Biochemist: Which surface does this 64-residue minibinder cover? Its target is a bacterial thiamine pyrophosphate enzyme N-terminal TPP-binding domain-containing protein.

Target: MTVTSAPPGRAGFVHDPEAVDAVHRALRQAGVDFAAYLPETILYPVMRALEEDPDVLSVSVAREDEGVAIAAGAFLGGRWPVLLTEASGLGLSALILARAIVQRTPLLILAGHNEALGERHDYTAAARRTSEPLLRALGIPYVVVRDKREIPVLVREAQLTVRGDRRPVAVLFPRHSLHVDEYAAEDGRA

Starting binder: PSPAEEWVDNYLPDPNYDKGELYAYFYEIYSTLKRYKKRDPELGEYPNKAIKAAELLEKAIEES

Predicted structure:
Amino acid sequence: MTVTSAPPGRAGFVHDPEAVDAVHRALRQAGVDFAAYLPETILYPVMRALEEDPDVLSVSVAREDEGVAIAAGAFLGGRWPVLLTEASGLGLSALILARAIVQRTPLLILAGHNEALGERHDYTAAARRTSEPLLRALGIPYVVVRDKREIPVLVREAQLTVRGDRRPVAVLFPRHSLHVDEYAAEDGRA
Amino acid sequence: PSPAEEWVDNYLPDPNYDKGELYAYFYEIYSTLKRYKKRDPELGEYPNKAIKAAELLEKAIEES
Repeated sequence: MTVTSAPPGRAGFVHDPEAVDAVHRALRQAGVDFAAYLPETILYPVMRALEEDPDVLSVSVAREDEGVAIAAGAFLGGRWPVLLTEASGLGLSALILARAIVQRTPLLILAGHNEALGERHDYTAAARRTSEPLLRALGIPYVVVRDKREIPVLVREAQLTVRGDRRPVAVLFPRHSLHVDEYAAEDGRA
Repeated sequence: PSPAEEWVDNYLPDPNYDKGELYAYFYEIYSTLKRYKKRDPELGEYPNKAIKAAELLEKAIEES
């Protein structure tokens, strides 16, 4: 099922088309031609772009661990996969990710990374605190995108590491790397 | 060579590898692909390619 509406109740955030295009282009330039994804709000515009790309075979999944299996199968089938999910979902996939590492499965992972500094009771803030330690415990190299201008080099270098080290590698996308604060963008304008 | 053959040739298994864990991993890949193929027929031969990869790895391990 395709999500037909963005989380539109948030007046403060819209996707940044330049950043979304940069991810899409970087994936294609890195040779990615298969996407397994579990819809989530940070990466949703990228997932849509990949769905609309006729050179990419895209499969939505119901569970993150199934996404890992589907992507691993695509690699065995002759494709270069990317898995797109939220970072908190990687915890639910720990066992199959550990197997992918042992079996030297090359897999690029893009994960929406909730950085809810200042949020009082945000369930996602707790998930953020577990996602990076889990990736480190599994030995999965990762990087957090700080600025949209880093996207081309970080995605390219991550895929080179996937291919060279023959294991999963993750690129984490905080909301601000792919979205703009509508209020901040309009503040002080004439 | 196919990606499965390339994987076998370039991703040498650990000599202490647990054969049961190899089968569990590939079975999970196969069964997941097969379930999703019912909804997404574009997955075509991917379930069968996962079985072929498991067979190639088993043979390579037996010969090591």

Structural biologist: A largely nonpolar helical patch around target Ala69, Ile70, Gly73 and Leu76, flanked by strands and another helix, with Glu66 and Arg99 supplying charge. All structures and binding changes here are computed predictions, not observations.

Biochemist: Replacements are always in the binder, and the residues they touch are the target's. Does Tyr46 to Phe, in helix 3, strengthen binding? The tyrosine touches target Phe34, Leu57, Ala74 and Gly77 and hydrogen-bonds to Arg79.

Structural biologist: No, predicted binding stays roughly level, so the starting design stands. Phenylalanine loses Gly77 and Arg79 but keeps the others and adds Gly73, suggesting the hydroxyl is dispensable.

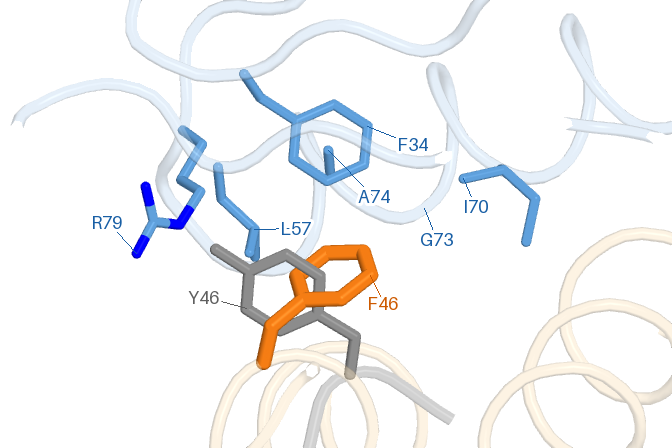
Tyr46 (gray) to Phe (orange), with target residues in blue, including Phe34, Ala74 and Arg79. Only one of the repeated predictions is pictured each time, with dashes for its possible hydrogen bonds; a bond that most other predictions lack is treated as absent in the text.

Biochemist: Is Tyr36 to Lys, in helix 2, positive, negative or null for affinity? The tyrosine lies against Val61, Glu66 and Ile70, hydrogen-bonding to Glu66 and the Ala62 backbone.

Structural biologist: Strongly negative, in the prediction. Lysine reaches Val59, Ile70 and the Ser60 backbone, but a flexible, charged chain probably cannot cover this patch as a ring does.

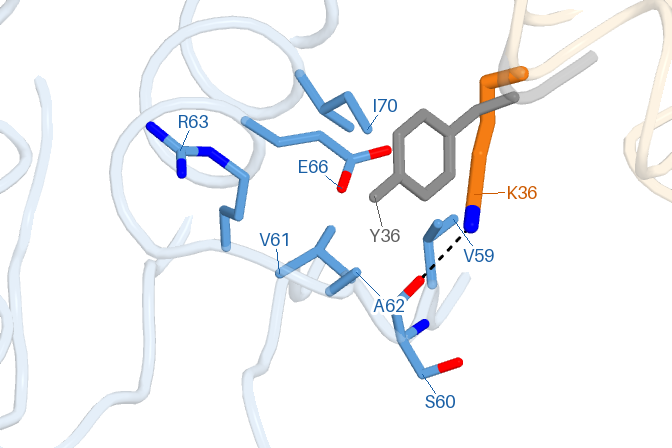
Tyr36 to Lys, with target Val61, Glu66 and Ile70.

Biochemist: What follows from combining Tyr17 to Leu, Tyr46 to Phe and Glu58 to Leu? Tyr17, in a loop, touches Val102 and hydrogen-bonds to Gln103, Tyr46 sits by Phe34, and Glu58 has no lasting contact.

Structural biologist: Predicted binding becomes stronger, making this the best design so far. Leu17 keeps only Val102, Phe46 loses the Arg79 bond, and Leu58 stays off the target. The contacts don't explain the gain.

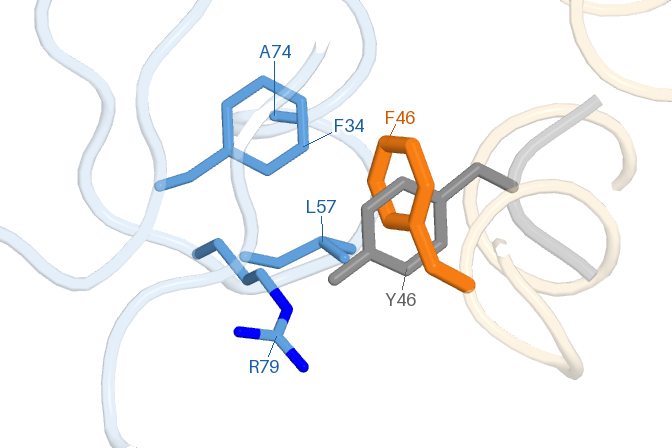
Tyr46 to Phe, with target Phe34, Leu57, Ala74 and Arg79.

Biochemist: Building on that, does Val8 to Asp tighten the hold? This helix 1 valine has no regular partner.

Structural biologist: No, modelled binding hardly moves, so valine stays. Aspartate doesn't engage the target either, which may be why.

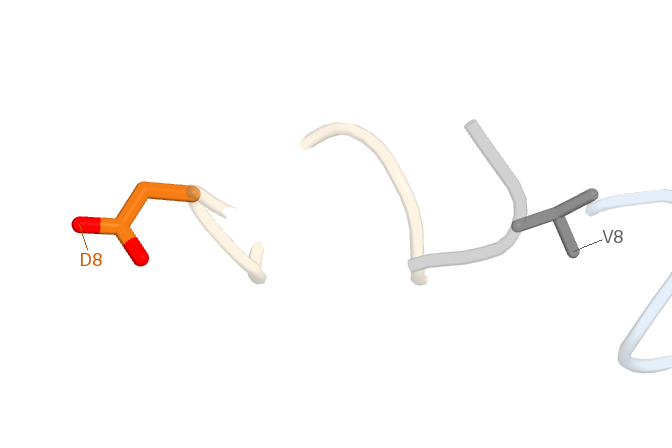
Val8 to Asp, with no target residue close enough to draw.

Biochemist: Which way does affinity go with Trp7 to Val, Tyr25 to Ser and Lys49 to Ser? Trp7 touches Phe75, and Lys49 touches Gly77. Tyr25, in helix 2, rests on Ile96, Arg99, Ala100 and Gln103 and hydrogen-bonds to Thr105.

Structural biologist: Sharply down, as computed. Val7 and Ser49 only graze the target, and Ser25 makes just a backbone hydrogen bond to Gln103. Lost aromatic packing is the likely cause, though no replacement is isolated.

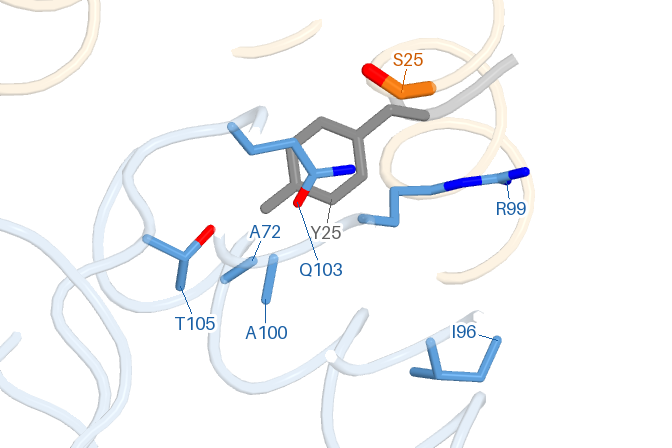
Tyr25 to Ser, with target Ile96, Arg99, Gln103 and Thr105.

Biochemist: What does Pro47 to Tyr do? The proline, in helix 3, makes no steady contact.

Structural biologist: Binding is predicted to strengthen, and this variant becomes the best design so far. Tyrosine only brushes Val59 and Ile70, but binder Phe46 gains Arg79 and binder Glu28 regains a salt bridge to Arg99. The benefit may be indirect, through how the helices sit.

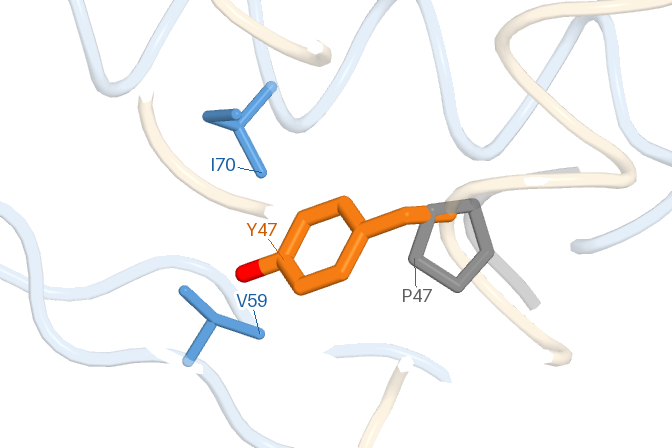
Pro47 to Tyr, with target Val59 and Ile70.

Biochemist: Do Glu6 to Tyr, Arg39 to Gln and Lys49 to His strengthen binding? Glu6 grazes Arg166, Arg39 hydrogen-bonds to the Ser60 backbone, and Lys49 skims Gly77.

Structural biologist: No, expected binding is similar, and they aren't kept. Tyr6 leans on Arg166, Gln39 loses contact, and His49 still skims Gly77. These changes may be minor or may cancel.

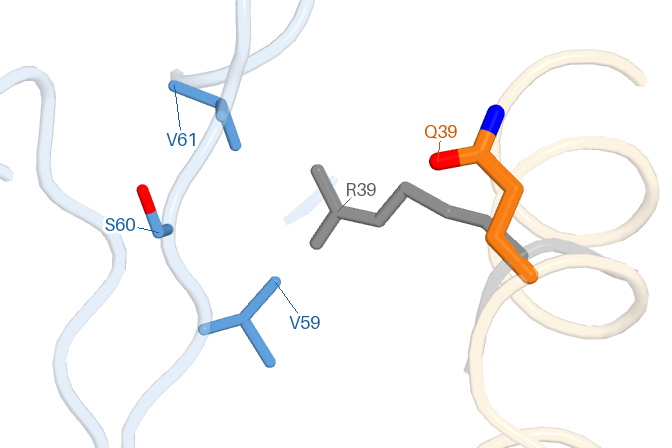
Arg39 to Gln, with target Val59, Ser60 and Val61.

Biochemist: Is Leu22 to Ala positive, negative or null? This helix 2 leucine presses against Gln103.

Structural biologist: Positive for predicted affinity, so this is now the best design so far. Alanine hardly reaches Gln103, and no new contact explains the gain. A smaller side chain might ease crowding beside that polar residue.

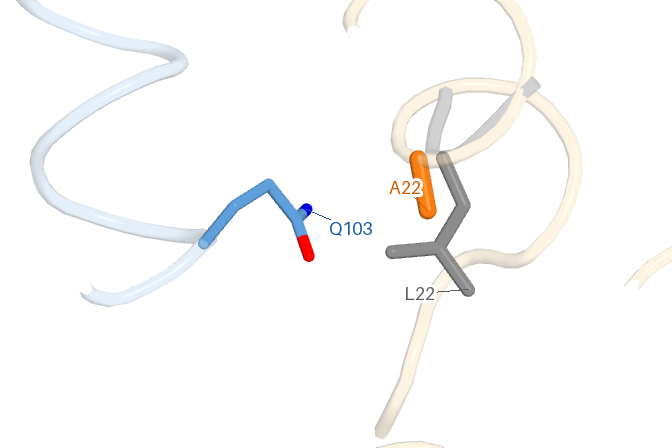
Leu22 to Ala, with target Gln103.

Biochemist: What is the consequence of Glu28 to Asp? The glutamate, in helix 2, touches Ile96 and pairs with Arg99, but lies near the like-charged Asp65.

Structural biologist: Essentially none for computed binding, so glutamate stays. The shorter aspartate loses the salt bridge and just grazes Ala69 and Ile96, suggesting the bridge adds little overall.

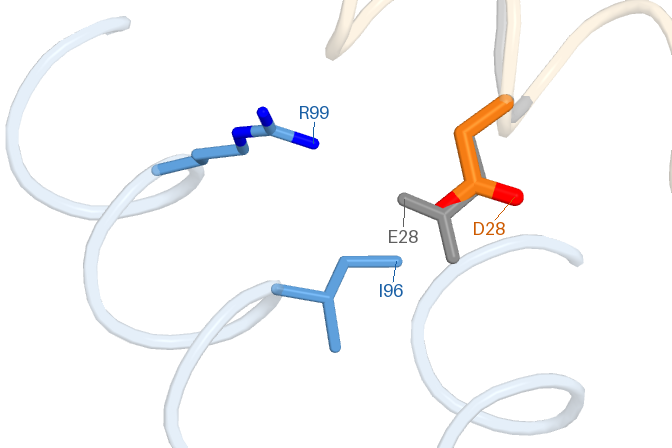
Glu28 to Asp, with target Ile96 and Arg99.

Biochemist: Does Leu33 to Ser improve the grip? The leucine, also in helix 2, covers Gly73.

Structural biologist: No, predicted binding stays about where it was, and leucine remains. Serine lightly touches Ile70 and some contacts elsewhere lapse, so this position apparently bears little load.

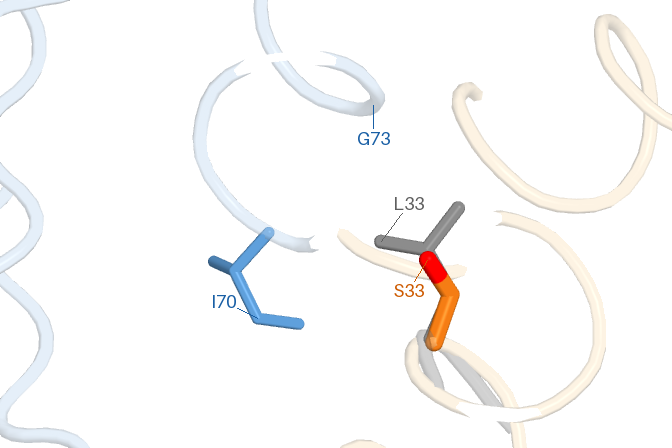
Leu33 to Ser, with target Ile70 and Gly73.

Biochemist: Are Trp7 to His, Phe46 to Ile and Ala53 to Tyr together positive, negative or null? Trp7 now touches Gln103 and bonds to its backbone, Phe46 meets target Phe34, Leu57, Ala74 and Arg79, and Ala53 meets Leu76.

Structural biologist: Negative, in the model. His7 shifts to Phe75, Arg104 and a hydrogen bond with Arg166, Ile46 keeps only Phe34 and Arg79, and Tyr53 stays on Leu76. Thinner packing at 46 or crowding at 53 could contribute, as could losing tryptophan.

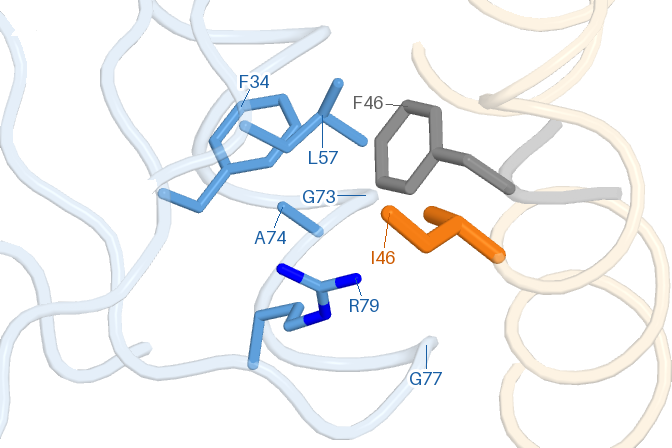
Phe46 to Ile, with target Phe34, Leu57, Ala74 and Arg79.

Biochemist: What happens with Tyr36 to Phe? That tyrosine both packs and hydrogen-bonds around target Glu66.

Structural biologist: Predicted binding is about unchanged, so tyrosine stays. Phenylalanine gives up the hydrogen bonds but keeps Val61, Glu66 and Ile70 and adds Val59. Taken with the lysine variant, this suggests the ring is what matters.

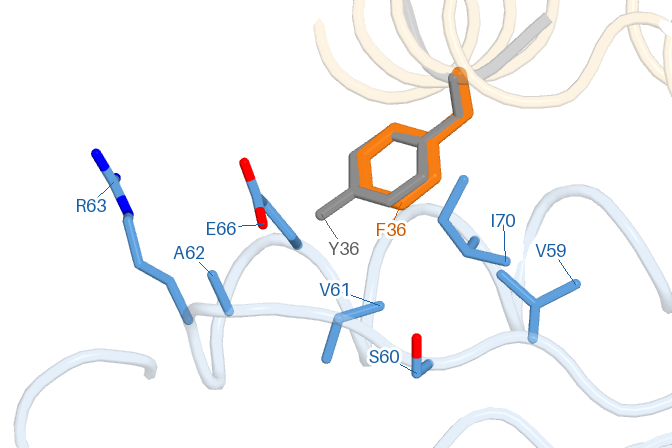
Tyr36 to Phe, with target Val59, Val61, Glu66 and Ile70.

Biochemist: Do Thr32 to Tyr, Arg39 to Val and binder Leu57 to Ala strengthen the hold? Thr32 touches Glu66, Ala69 and Ile70, Arg39 bonds to Ser60, and the leucine meets Leu76.

Structural biologist: No, modelled binding is similar, and none is carried forward. Tyr32 keeps Glu66 and Ala69, while Val39 and Ala57 lose contact. Those contacts seem expendable, unless the new ring compensates.

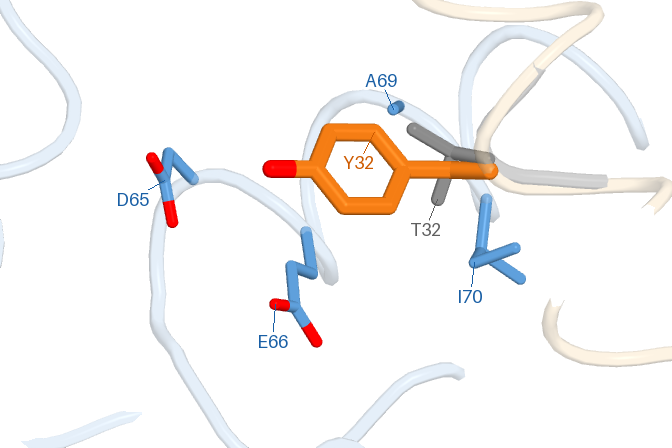
Thr32 to Tyr, with target Glu66, Ala69 and Ile70.

Biochemist: How does affinity respond to Pro3 to Ser, Ile29 to Tyr and Ala50 to Ser? Pro3 touches Phe75, Leu76 and Gly78. Ile29, midway along helix 2, sits on Ala69, Ala72 and Leu76, and Ala50 on Gly73.

Structural biologist: It is predicted to fall steeply. Ser3 and Ser50 hydrogen-bond to the Phe75 and Gly73 backbones, respectively. Tyr29 trades Leu76 for Ile96, which binder Tyr25 and Glu28 lose. The ring may be too bulky, though the serines could share the blame.

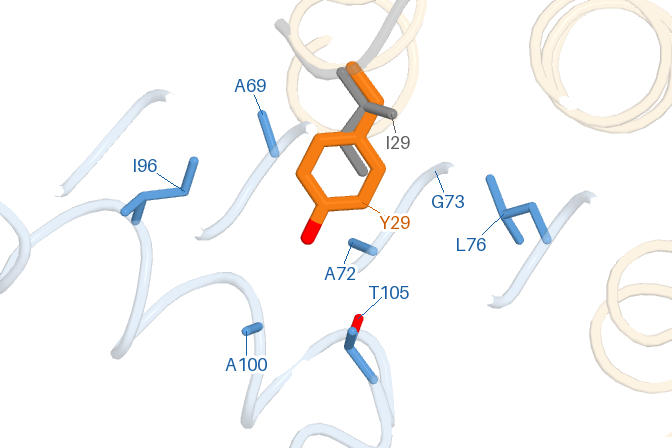
Ile29 to Tyr, with target Ala69, Ala72, Leu76 and Ile96.

Biochemist: What does Ile29 to Trp do alone, from that same seat on Ala69, Ala72 and Leu76?

Structural biologist: Computed binding becomes far weaker. Tryptophan keeps the alanines and reaches Thr105 but loses Leu76. This isolates position 29, where the close-set helices probably suit a compact side chain.

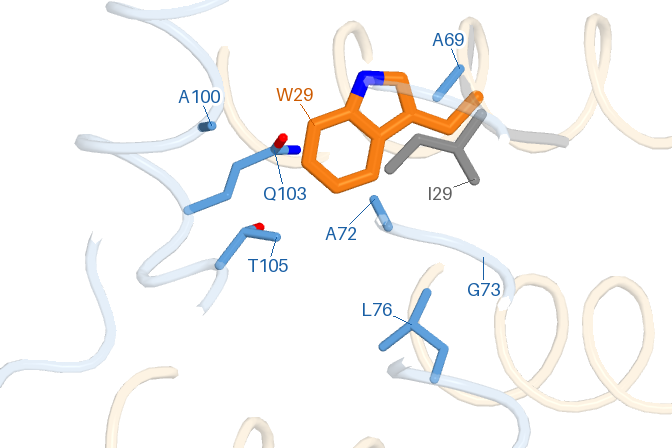
Ile29 to Trp, with target Ala69, Ala72, Leu76 and Thr105.

Biochemist: Do Tyr25 to His, Phe26 to Asn and binder Leu57 to Tyr strengthen binding? Tyr25 spans the patch from Ile96 to Thr105, and the other two touch Leu76.

Structural biologist: No, predicted binding gets weaker. His25 loses Ile96 and the Thr105 bond, Asn26 leaves Leu76 to hydrogen-bond with Gln103, and Tyr57 touches Leu76 and Gln103. Reduced nonpolar coverage is a plausible joint cause.

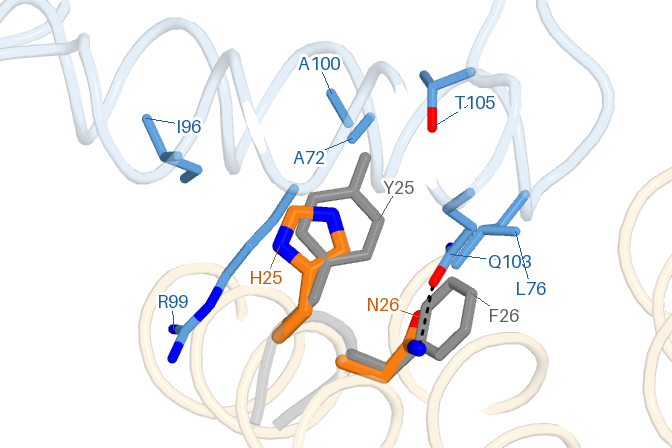
Tyr25 to His and Phe26 to Asn, with target Leu76, Ile96 and Gln103.

Biochemist: Are Asp9 to Glu, Glu28 to Gln and binder Leu57 to Ile positive, negative or null? Asp9 has no steady partner, Glu28 meets Ile96 and Arg99 near Asp65, and the leucine touches Leu76.

Structural biologist: Roughly null, as modelled, so they aren't kept. Glu9 stays free, Gln28 keeps Ile96, and Ile57 keeps Leu76. Losing the attraction to Arg99 may be offset by losing the repulsion from Asp65.

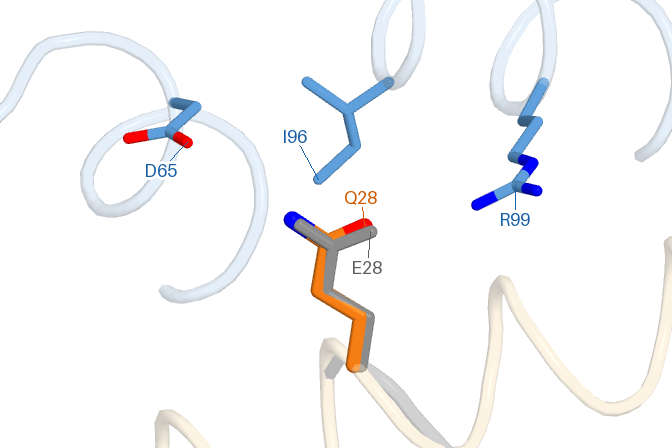
Glu28 to Gln, with target Asp65, Ile96 and Arg99.

Biochemist: What consequence does Asp40 to Glu have? This loop residue just brushes Val59.

Structural biologist: Practically none for predicted binding, so aspartate stays. Glutamate brushes Val59 too, and with the same charge it probably changes little.

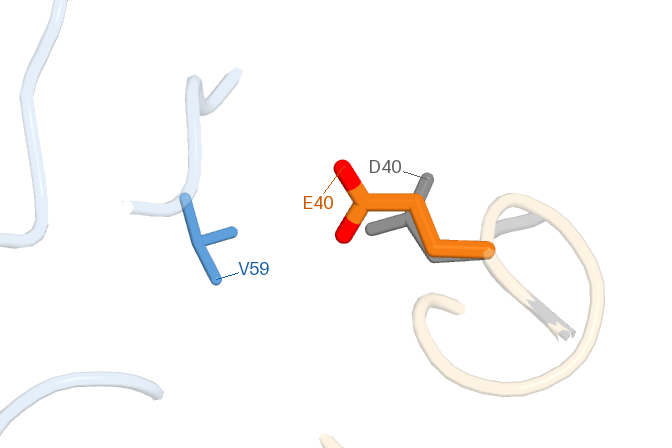
Asp40 to Glu, with target Val59.

Biochemist: Which design comes out best overall?

Structural biologist: The one carrying Tyr17 to Leu, Leu22 to Ala, Tyr46 to Phe, Pro47 to Tyr and Glu58 to Leu, which is predicted to bind far better than the start.

Its sequence: PSPAEEWVDNYLPDPNLDKGEAYAYFYEIYSTLKRYKKRDPELGEFYNKAIKAAELLLKAIEES

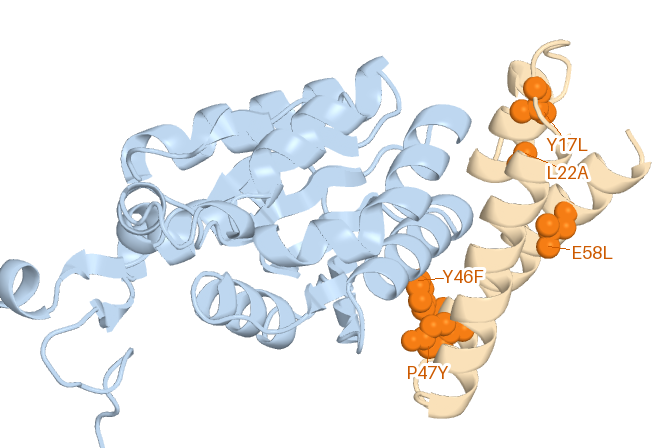
The final complex, with the target pale blue, the binder pale orange and side chains that differ from the start as orange spheres.

Biochemist: So what does this target want from a binder?

Structural biologist: The predictions favor a helix 2 with compact, nonpolar Ile29 against target Ala69, Ala72 and Leu76, and an aromatic ring at 36 over target Val61 and Ile70. They also favor alanine over leucine at 22 and tyrosine over proline at 47. Rings at 7, 25, 26 and 46 look worth keeping, though that evidence comes from combined replacements.

The hydroxyls at 36 and 46 and the charges at 28 and 39 appear to matter little. The predictions weigh against bulky rings at 29, lysine at 36 and, less certainly, smaller polar side chains at 25 and 26.